Mutating a nanobody against a ChrR cupin-like protein

The surface this nanobody covers is a patch of strands and loops on the ChrR Cupin-like domain-containing protein of Rhodococcus jostii. It mixes acidic side chains and arginines with leucine, proline, threonine and exposed backbone. Every structure here is computed, and every verdict on binding is drawn from those models rather than measured.

Target sequence: MPKPEMEFHRTQARWVQPEDAAPGVWEQQLSHDPETGDTSLLQRYDPGTRTTAGVITHEFWEEVLLLEGDLRDITLNRTFTAGMYACRPPGMRHGPYLSTLGCLMFVNTRYPTGA

Starting nanobody: QVQLVESGGGLVQAGGSLRLSCAASGRTSDLNIMGWFRQAQGKEREFVATISVRRGRLYYTNSVKGRFTISRDDATNTVYLQMNSLKPEDTAIYYCAAVRNVYTNGIYFDDGDVYWGQGTQVTVSS

Folding the sequences together gives this model.
């Protein structure tokens, strides 16, 4: 089944803590394609949240729009804030991150075709 | 640029109350989150409370829940921290912090910064 047809609706208030994420990282799935694994979600960092040590890579394309707050890439020593956008191809090295005031992000992940 | 000026600190007996203020000036139309941090002597700066400017979402560190209240006056870009039932362990320099959106006028590139005030001392005596 592809992603469902969903018009504007209130997002659910239920946040879940991903199993392998650092304390203070929360996610809310918005839509999911069970055949491809493609997902859209909200991701929230509580104030003071630091991701686990080490550079992050993913096997999927990841697009991120920062909606609120701050996110510091520790490797680059650069702080990103609301309104900024990232597009990460599979294998792109990024992070780790620290959020000082907390942040909220829209995240879309999609797997390469034919993978 | 955003400038933050704290006020309202001082000496108070345990059990007492203080209200801190943080006035923001400069490019304030894009303020996104404001908050309070504190640093006791010899310790790392720690999160106390934050408020999302548009959504009003509040966060508190566990040790202050039920005693401290963060609030904001939209008209004056001022954030308050009402501190009740103060304890000696609340003694610290309290810092205001803020972040703003970088999305302006279709030109997106403005490195993000967390802005900090100079701090205001709160001392709670037993």
């Amino acid at each position: 089944m592809p992603k469902p047809e969903m018009e504007f609706h209130r997002t659910q208030a239920r946040w879940v803590q991903p199993e392998d994420a650092a304390p203070g990282v929360w996610e809310q799935q918005l839509s999911h394609d069970p055949e491809t694994g493609d997902t859209s979600l909200l991701q929230r960092y509580d104030p003071g949240t630091r991701t686990t040590a080490g550079v992050i890579t993913h096997e999927f394309w990841e697009e991120v729009l920062l909606l609120e707050g701050d996110l510091r890439d520790i490797t680059l020593n650069r702080t990103f804030t609301a309104g900024m956008y990232a597009c990460r191809p599979p294998g792109m090295r990024h992070g780790p991150y620290l959020s000082t005031l907390g942040c909220l992000m829209f995240v879309n992940t999609r797997y390469p075709t034919g993978a | 640029q955003v400038q933050l000026v704290e006020s309202g600190g001082g000496l108070v007996q345990a059990g007492g109350s203080l209200r801190l203020s943080c006035a923001a000036s400069g490019r304030t139309s894009d303020l996104n989150i404001m908050g309070w941090f504190r640093q006791a002597q010899g310790k790392e700066r720690e999160f106390v409370a934050t408020i999302s400017v548009r959504r009003g979402r509040l966060y508190y560190t566990n040790s202050v829940k039920g005693r401290f209240t963060i609030s904001r006056d939209d008209a004056t870009n001022t954030v308050y921290l009402q501190m009740n039932s103060l304890k000696p362990e609340d003694t610290a320099i309290y810092y205001c912090a803020a972040v703003r959106n970088v999305y302006t006028n279709g030109i997106y590139f403005d490195d993000g910064d967390v802005y900090w005030g100079q701090g205001t001392q709160v001392t709670v005596s037993s």

Numbering runs sequentially along each chain, with no antibody scheme, and mutated positions are always the binder's. At the start, binder S52, R55 and R57 in CDR2 make polar contacts with target E68, while binder I33, F37 and V99 gather around target L101. CDR3 runs alongside target R78 to M84.

Round 1. The mutations are N to M at position 101 and V to Y at position 114. The variant is predicted to bind far less strongly than the starting design. Binder N101 originally rests against target A82, and binder V114 against target D70 and T100, but the variant cannot be placed reliably. Tyrosine may be too large for the valine's space, although either mutation could be responsible. Neither is kept.

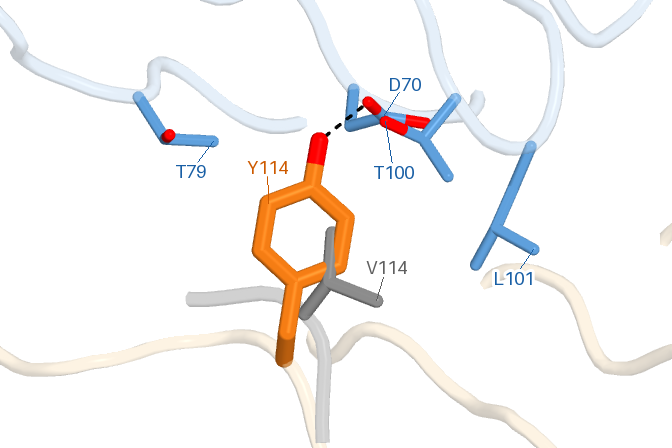
V to Y at position 114 beside target D70 and T100, with the old side chain gray, the new one orange and target residues blue. Each close-up shows one of several predicted models, with close polar atoms joined by dashes; a bond that most other predictions lack is treated as absent in the text.

Round 2. The mutations are N to D at position 32 and A to V at position 98. Predicted binding increases, making this the best design so far. In CDR1, D32 keeps the asparagine's hydrogen bond to the backbone of target G69 and its packing against target E68, despite their like charges. Position 98 only grazes target L101 either way. Binder Y103 gains contact with target G83, while packing on target M84 and a backbone bond to target T79 disappear. These contacts do not clearly explain the gain.

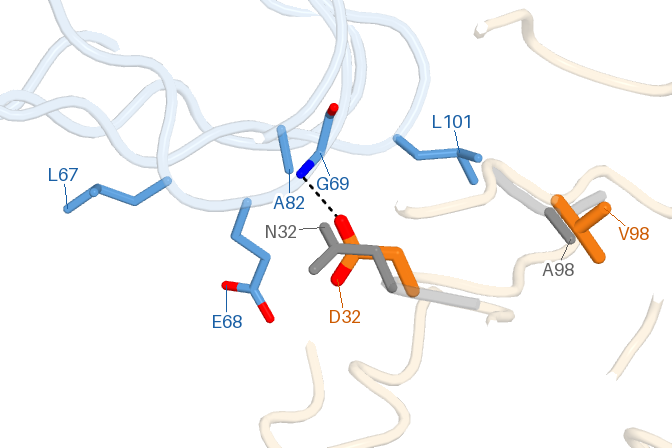
N to D at position 32 and A to V at position 98, with target E68, G69 and L101.

Round 3. Upon mutation of A to V at position 97 and V to F at position 99, the complex is predicted to form far less readily. Binder V99 nestles among target G69, D70, T81 and L101, and binder A97 brushes that same leucine. The variant has no dependable docking, which suggests that this spot lacks room for the added bulk. The round 2 design stays.

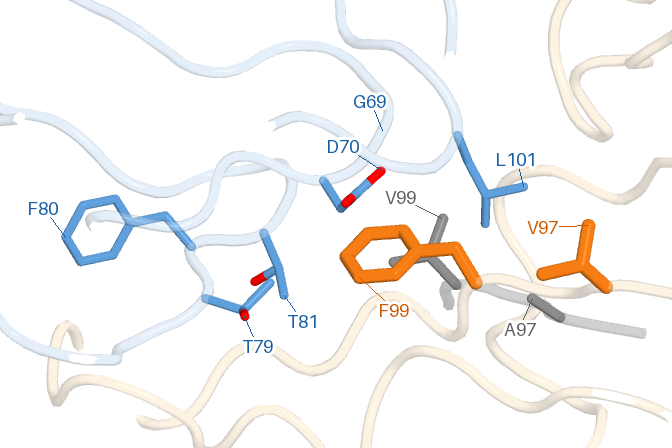
V to F at position 99 and A to V at position 97, with target G69, D70, T81 and L101.

Round 4. Mutating R to K at position 57 and D to N at position 113 makes for an essentially unchanged binder in the prediction. In this background, neither R nor K at 57 holds a lasting contact, and both D and N at 113 merely skim target T79 and T81. Such loose involvement probably explains the tolerance. The pair is not carried forward.

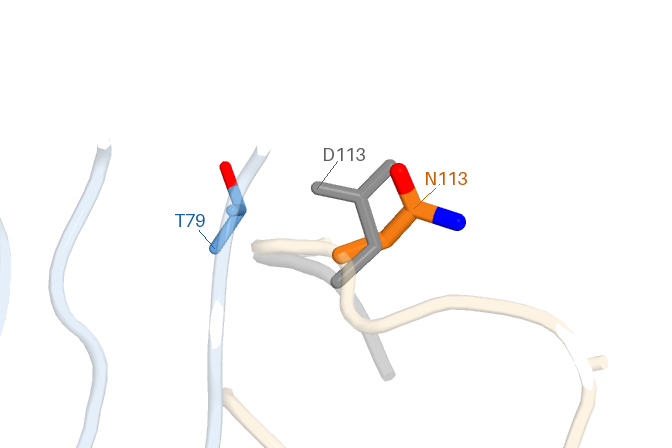
D to N at position 113, with target T79.

Round 5. With D to R at position 32 and G to A at position 112, the variant is expected to bind far less strongly than the best design so far. Before mutation, binder D32 lies against target E68 and binder G112 lightly meets target T79 and T81. Afterwards, no convincing complex emerges. Arginine would complement the glutamate's charge, but its length, or the added methyl at 112, may spoil the fit. Both are dropped.

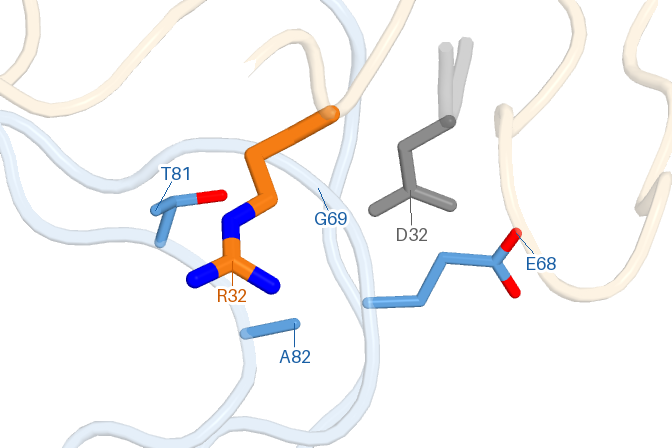
D to R at position 32, with target E68 and G69.

Round 6. For D to S at position 32, N to S at position 101 and Y to F at position 103, the computed change in binding is negligible. Binder S32 still bonds to the backbone of target G69, but packing on target E68 by binder positions 32 and 33 is lost, and binder S101 scarcely reaches target A82. Binder F103 spreads over target L65, L66, L67, A82 and G83, where tyrosine covers only the last. Gains and losses may cancel, and the round 2 design stays.

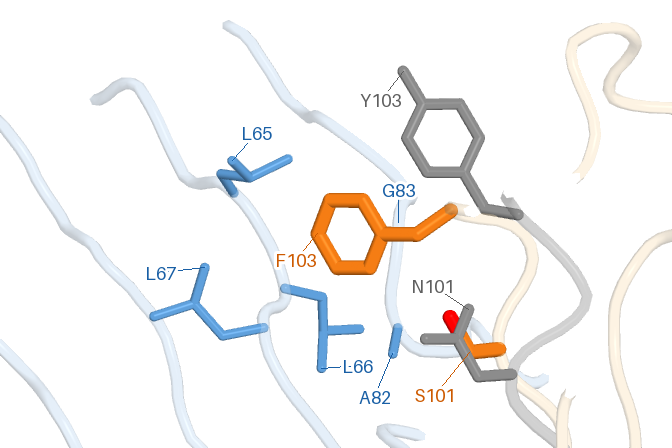
Y to F at position 103 and N to S at position 101, with target L65, L66, L67, A82 and G83.

Round 7. After D to W at position 32, I to H at position 33 and Y to R at position 59, the modelled complex forms far less readily. Binder D32 and I33 normally fit against target E68 and G69, and binder Y59 hydrogen-bonds to target R44. The variant's position is too uncertain to assign contacts. Bulky rings in CDR1 and an arginine facing another arginine are both plausible causes. None is kept.

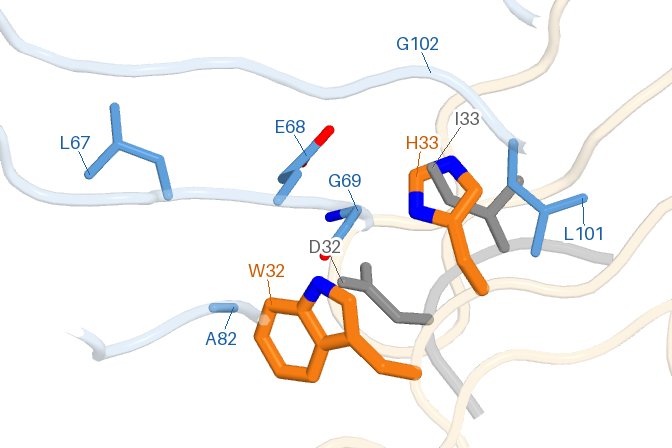
I to H at position 33 and D to W at position 32, with target E68, G69 and L101.

Round 8. Mutating D to Y at position 32 and V to F at position 114 makes for a far worse predicted binder, which is discarded. The compact originals sit against target E68 and target D70 and T100, respectively, whereas the aromatic pair yields no trustworthy arrangement. Together with rounds 1, 5 and 7, this suggests limited space, though neither position is tested alone.

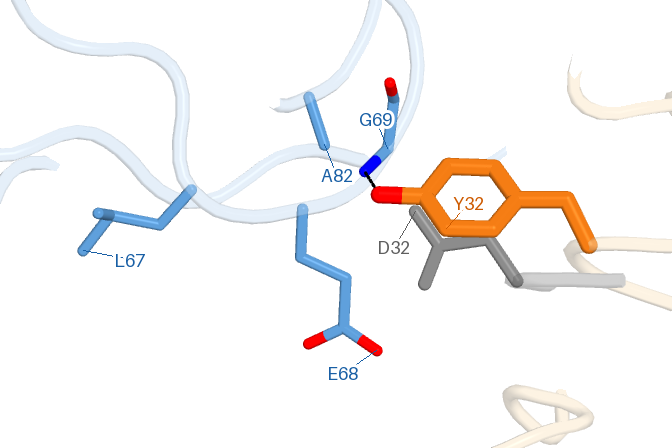
D to Y at position 32, with target L67, E68, G69 and A82.

Round 9. With G to N at position 35 and D to E at position 113, the variant is predicted to bind far less strongly. Binder G35 just reaches target L101, and binder D113 is at the fringe of target T79 and T81. The variant finds no clear seat and is dropped. Since position 113 accepts asparagine in round 4, crowding from a new side chain at 35 seems the likelier cause.

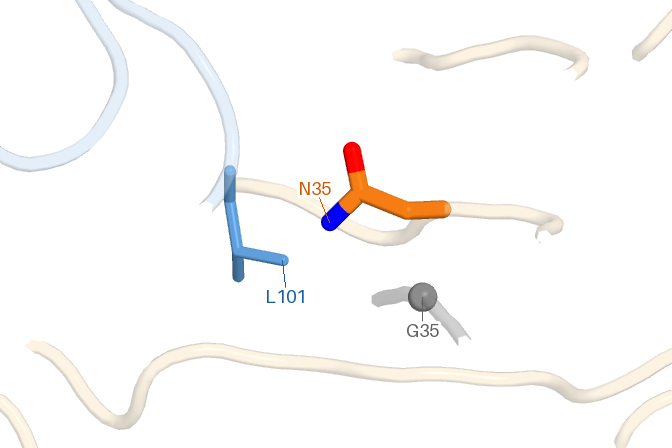
G to N at position 35, with target L101.

Round 10. For G to K at position 35, Y to M at position 59 and G to W at position 112, the prediction is a large decrease in binding. The glycines lie near target L101 and target T79, respectively, and the tyrosine engages target R44 and P47. No reliable interface remains to inspect. Large side chains in place of glycines may hold the surfaces apart. The round 2 design stays.

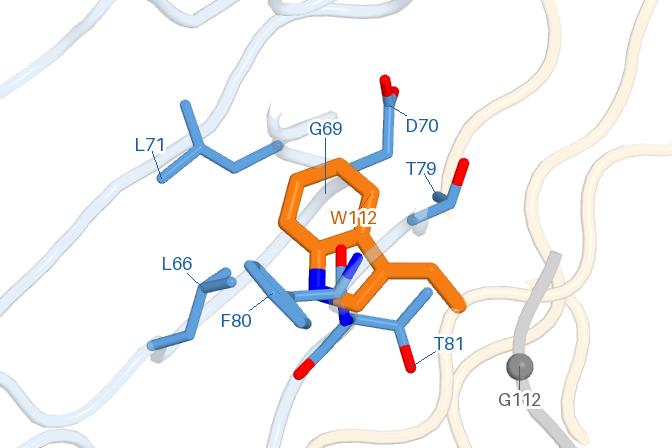
G to W at position 112, overlaid on the earlier design's pose, with target D70, T79, F80 and T81.

Round 11. Upon mutation of R to L at position 100 and V to G at position 102, the complex is expected to form more readily, and this becomes the best design so far. Position 100 hardly meets target T81 before or after. Binder V102 also only grazes that threonine, but the glycine's backbone hydrogen-bonds to it and to the backbone of target A82. Flexibility may help CDR3 settle, although the two mutations are not separated.

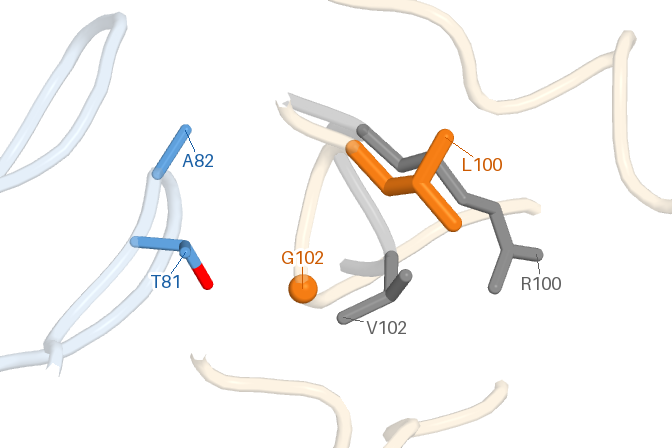
V to G at position 102 and R to L at position 100, with target T81 and A82.

Round 12. Mutating G to R at position 35 and Y to S at position 103 makes for a far worse binder in the model. Binder G35 borders target L101 and binder Y103 covers target G83, but the variant cannot be docked with confidence. Losing the ring may matter, and so may crowding at 35, as suspected in rounds 9 and 10. Neither mutation is kept.

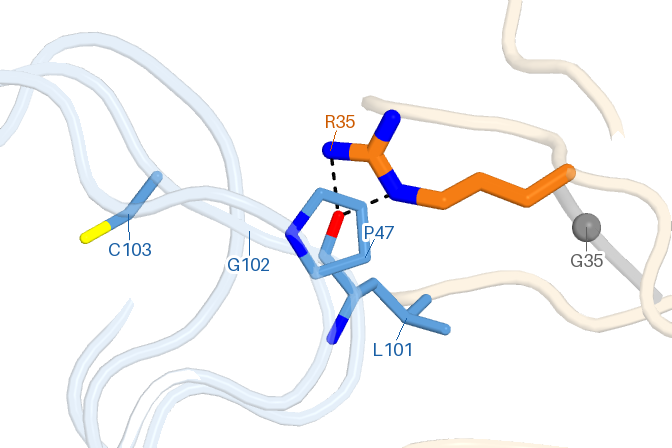
G to R at position 35, with target P47, L101, G102 and C103.

Round 13. With A to M at position 97 and D to L at position 111, the variant is computed to bind far less strongly and is set aside. Binder A97 brushes target L101, and binder D111, initially paired with target R78, has no stable partner here. The new contacts cannot be determined. As in round 3, a larger residue at 97 may not fit, though the lost charge could also contribute.

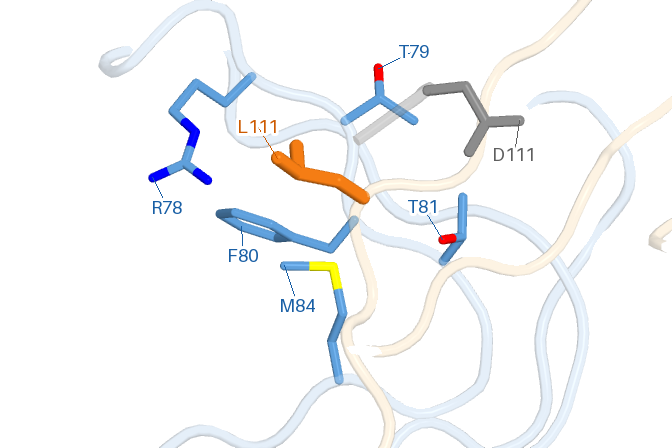
D to L at position 111, overlaid on the earlier design's pose, with target R78, T79 and M84.

Round 14. For Y to F at position 59 and D to P at position 113, predicted binding shows little change. Binder F59 retains packing on target P47 but loses target R44. Proline rests on target T79 and T81, where aspartate makes only glancing contact. The exchange appears roughly even, and the round 11 design stays.

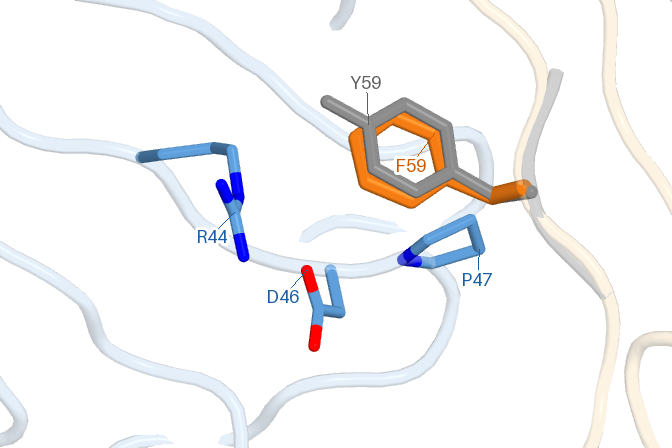
Y to F at position 59, with target R44, D46 and P47.

Round 15. After Y to S at position 59 and G to L at position 102, the modelled complex forms about as readily. Serine keeps target P47 but loses target R44, and leucine gives up the hydrogen bonds to target T81 and A82. Possibly in compensation, binder D111 regains its salt bridge to target R78, and binder G112 its backbone bond to target T79. Neither replaced residue seems indispensable, but the mutations are not adopted.

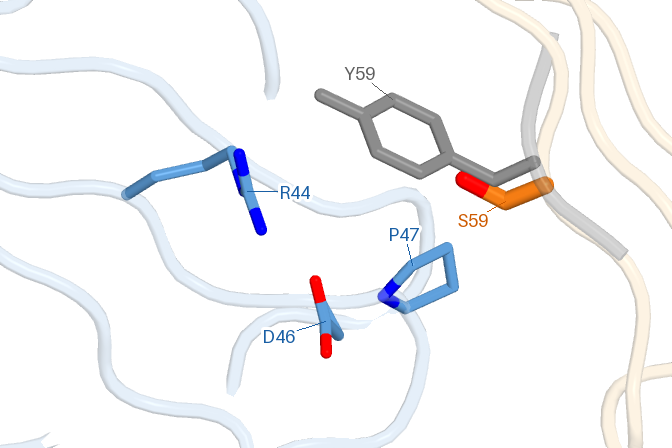
Y to S at position 59, with target R44, D46 and P47.

Round 16. Mutating N to Q at position 101, Y to F at position 103 and F to Q at position 109 makes for a better predicted binder, and all three are kept. Position 101 stays marginal, position 109 has no consistent contact, and binder Y59 loses its packing on target R44. Binder F103 adds target L67 and A82 to its contact with target G83, plausibly because a ring without a hydroxyl suits this nonpolar patch. The same mutation brings no net gain in round 6, however, so it cannot take sole credit.

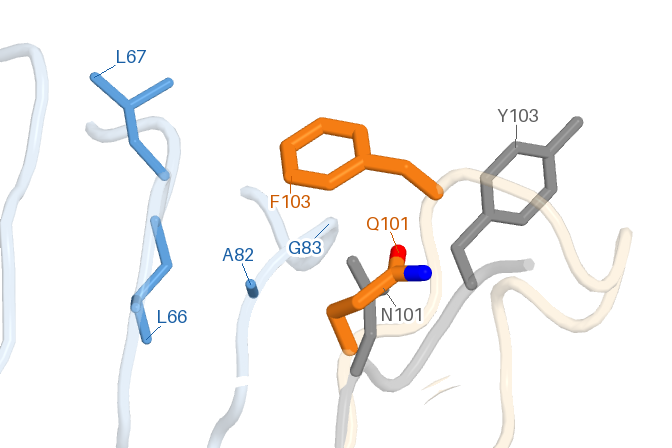
Y to F at position 103 and N to Q at position 101, with target L66, L67, A82 and G83.

Round 17. With I to E at position 33 and L to F at position 100, the variant is predicted to bind far less strongly and is rejected. Binder I33 fits against target E68, G69 and L101. Glutamate keeps only the leucine contact and puts a negative charge beside target E68, while position 100 remains peripheral. Binder S52 and Y59 lose their hydrogen bonds to the target, though binder R55 and Y108 gain contacts. Repulsion and lost nonpolar packing at 33 are the likely causes.

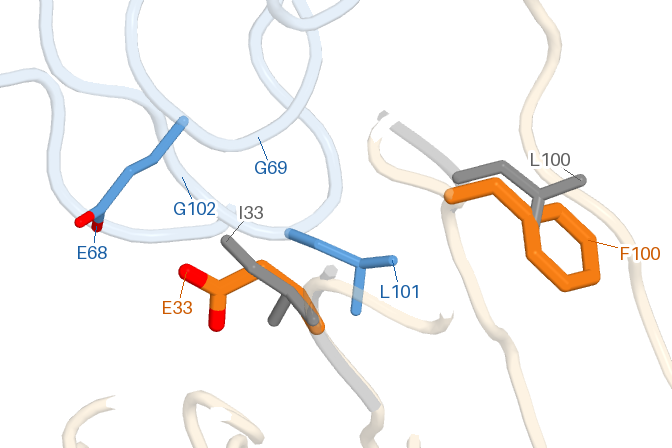
I to E at position 33 and L to F at position 100, with target E68, G69 and L101.

The best design overall comes from round 16. It carries D32, V98, L100, Q101, G102, F103 and Q109, has a confidently modelled interface, and is predicted to bind far better than the start.

Final nanobody: QVQLVESGGGLVQAGGSLRLSCAASGRTSDLDIMGWFRQAQGKEREFVATISVRRGRLYYTNSVKGRFTISRDDATNTVYLQMNSLKPEDTAIYYCAVVLQGFTNGIYQDDGDVYWGQGTQVTVSS

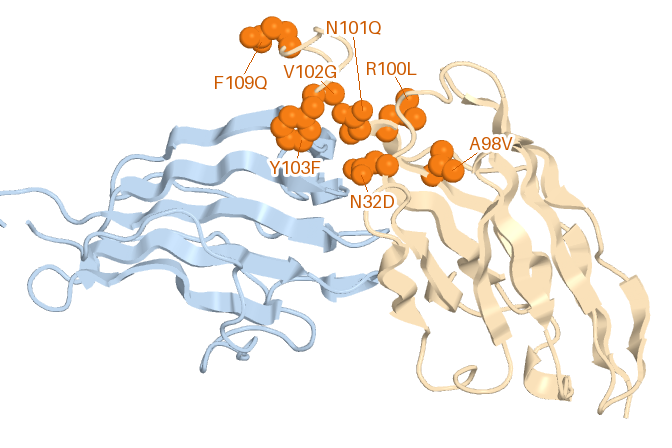
The whole final complex, with the target pale blue, the binder pale orange and side chains that differ from the start as orange spheres.

The predictions favor a close nonpolar fit around target T100 and L101, supplied by binder I33, F37, V99, V114 and W116. Beside it, target E68 takes a hydrogen bond from binder S52 and a salt bridge from binder R55, and a small polar residue at binder position 32 reaches the backbone of target G69. Binder F47, T50 and Y59 cover target P47, with some freedom at 59.

Along CDR3, the favored design bonds its backbone at positions 102 and 112 to target A82 and T79, pairs binder D111 with target R78, and lays a phenylalanine at 103 over target L67, A82 and G83. The predictions argue against enlarging binder positions 35, 97, 99, 112 and 114, against bulk at 32, and against polar or charged residues at 33. Each of these cautions is an inference from mutations made in combination.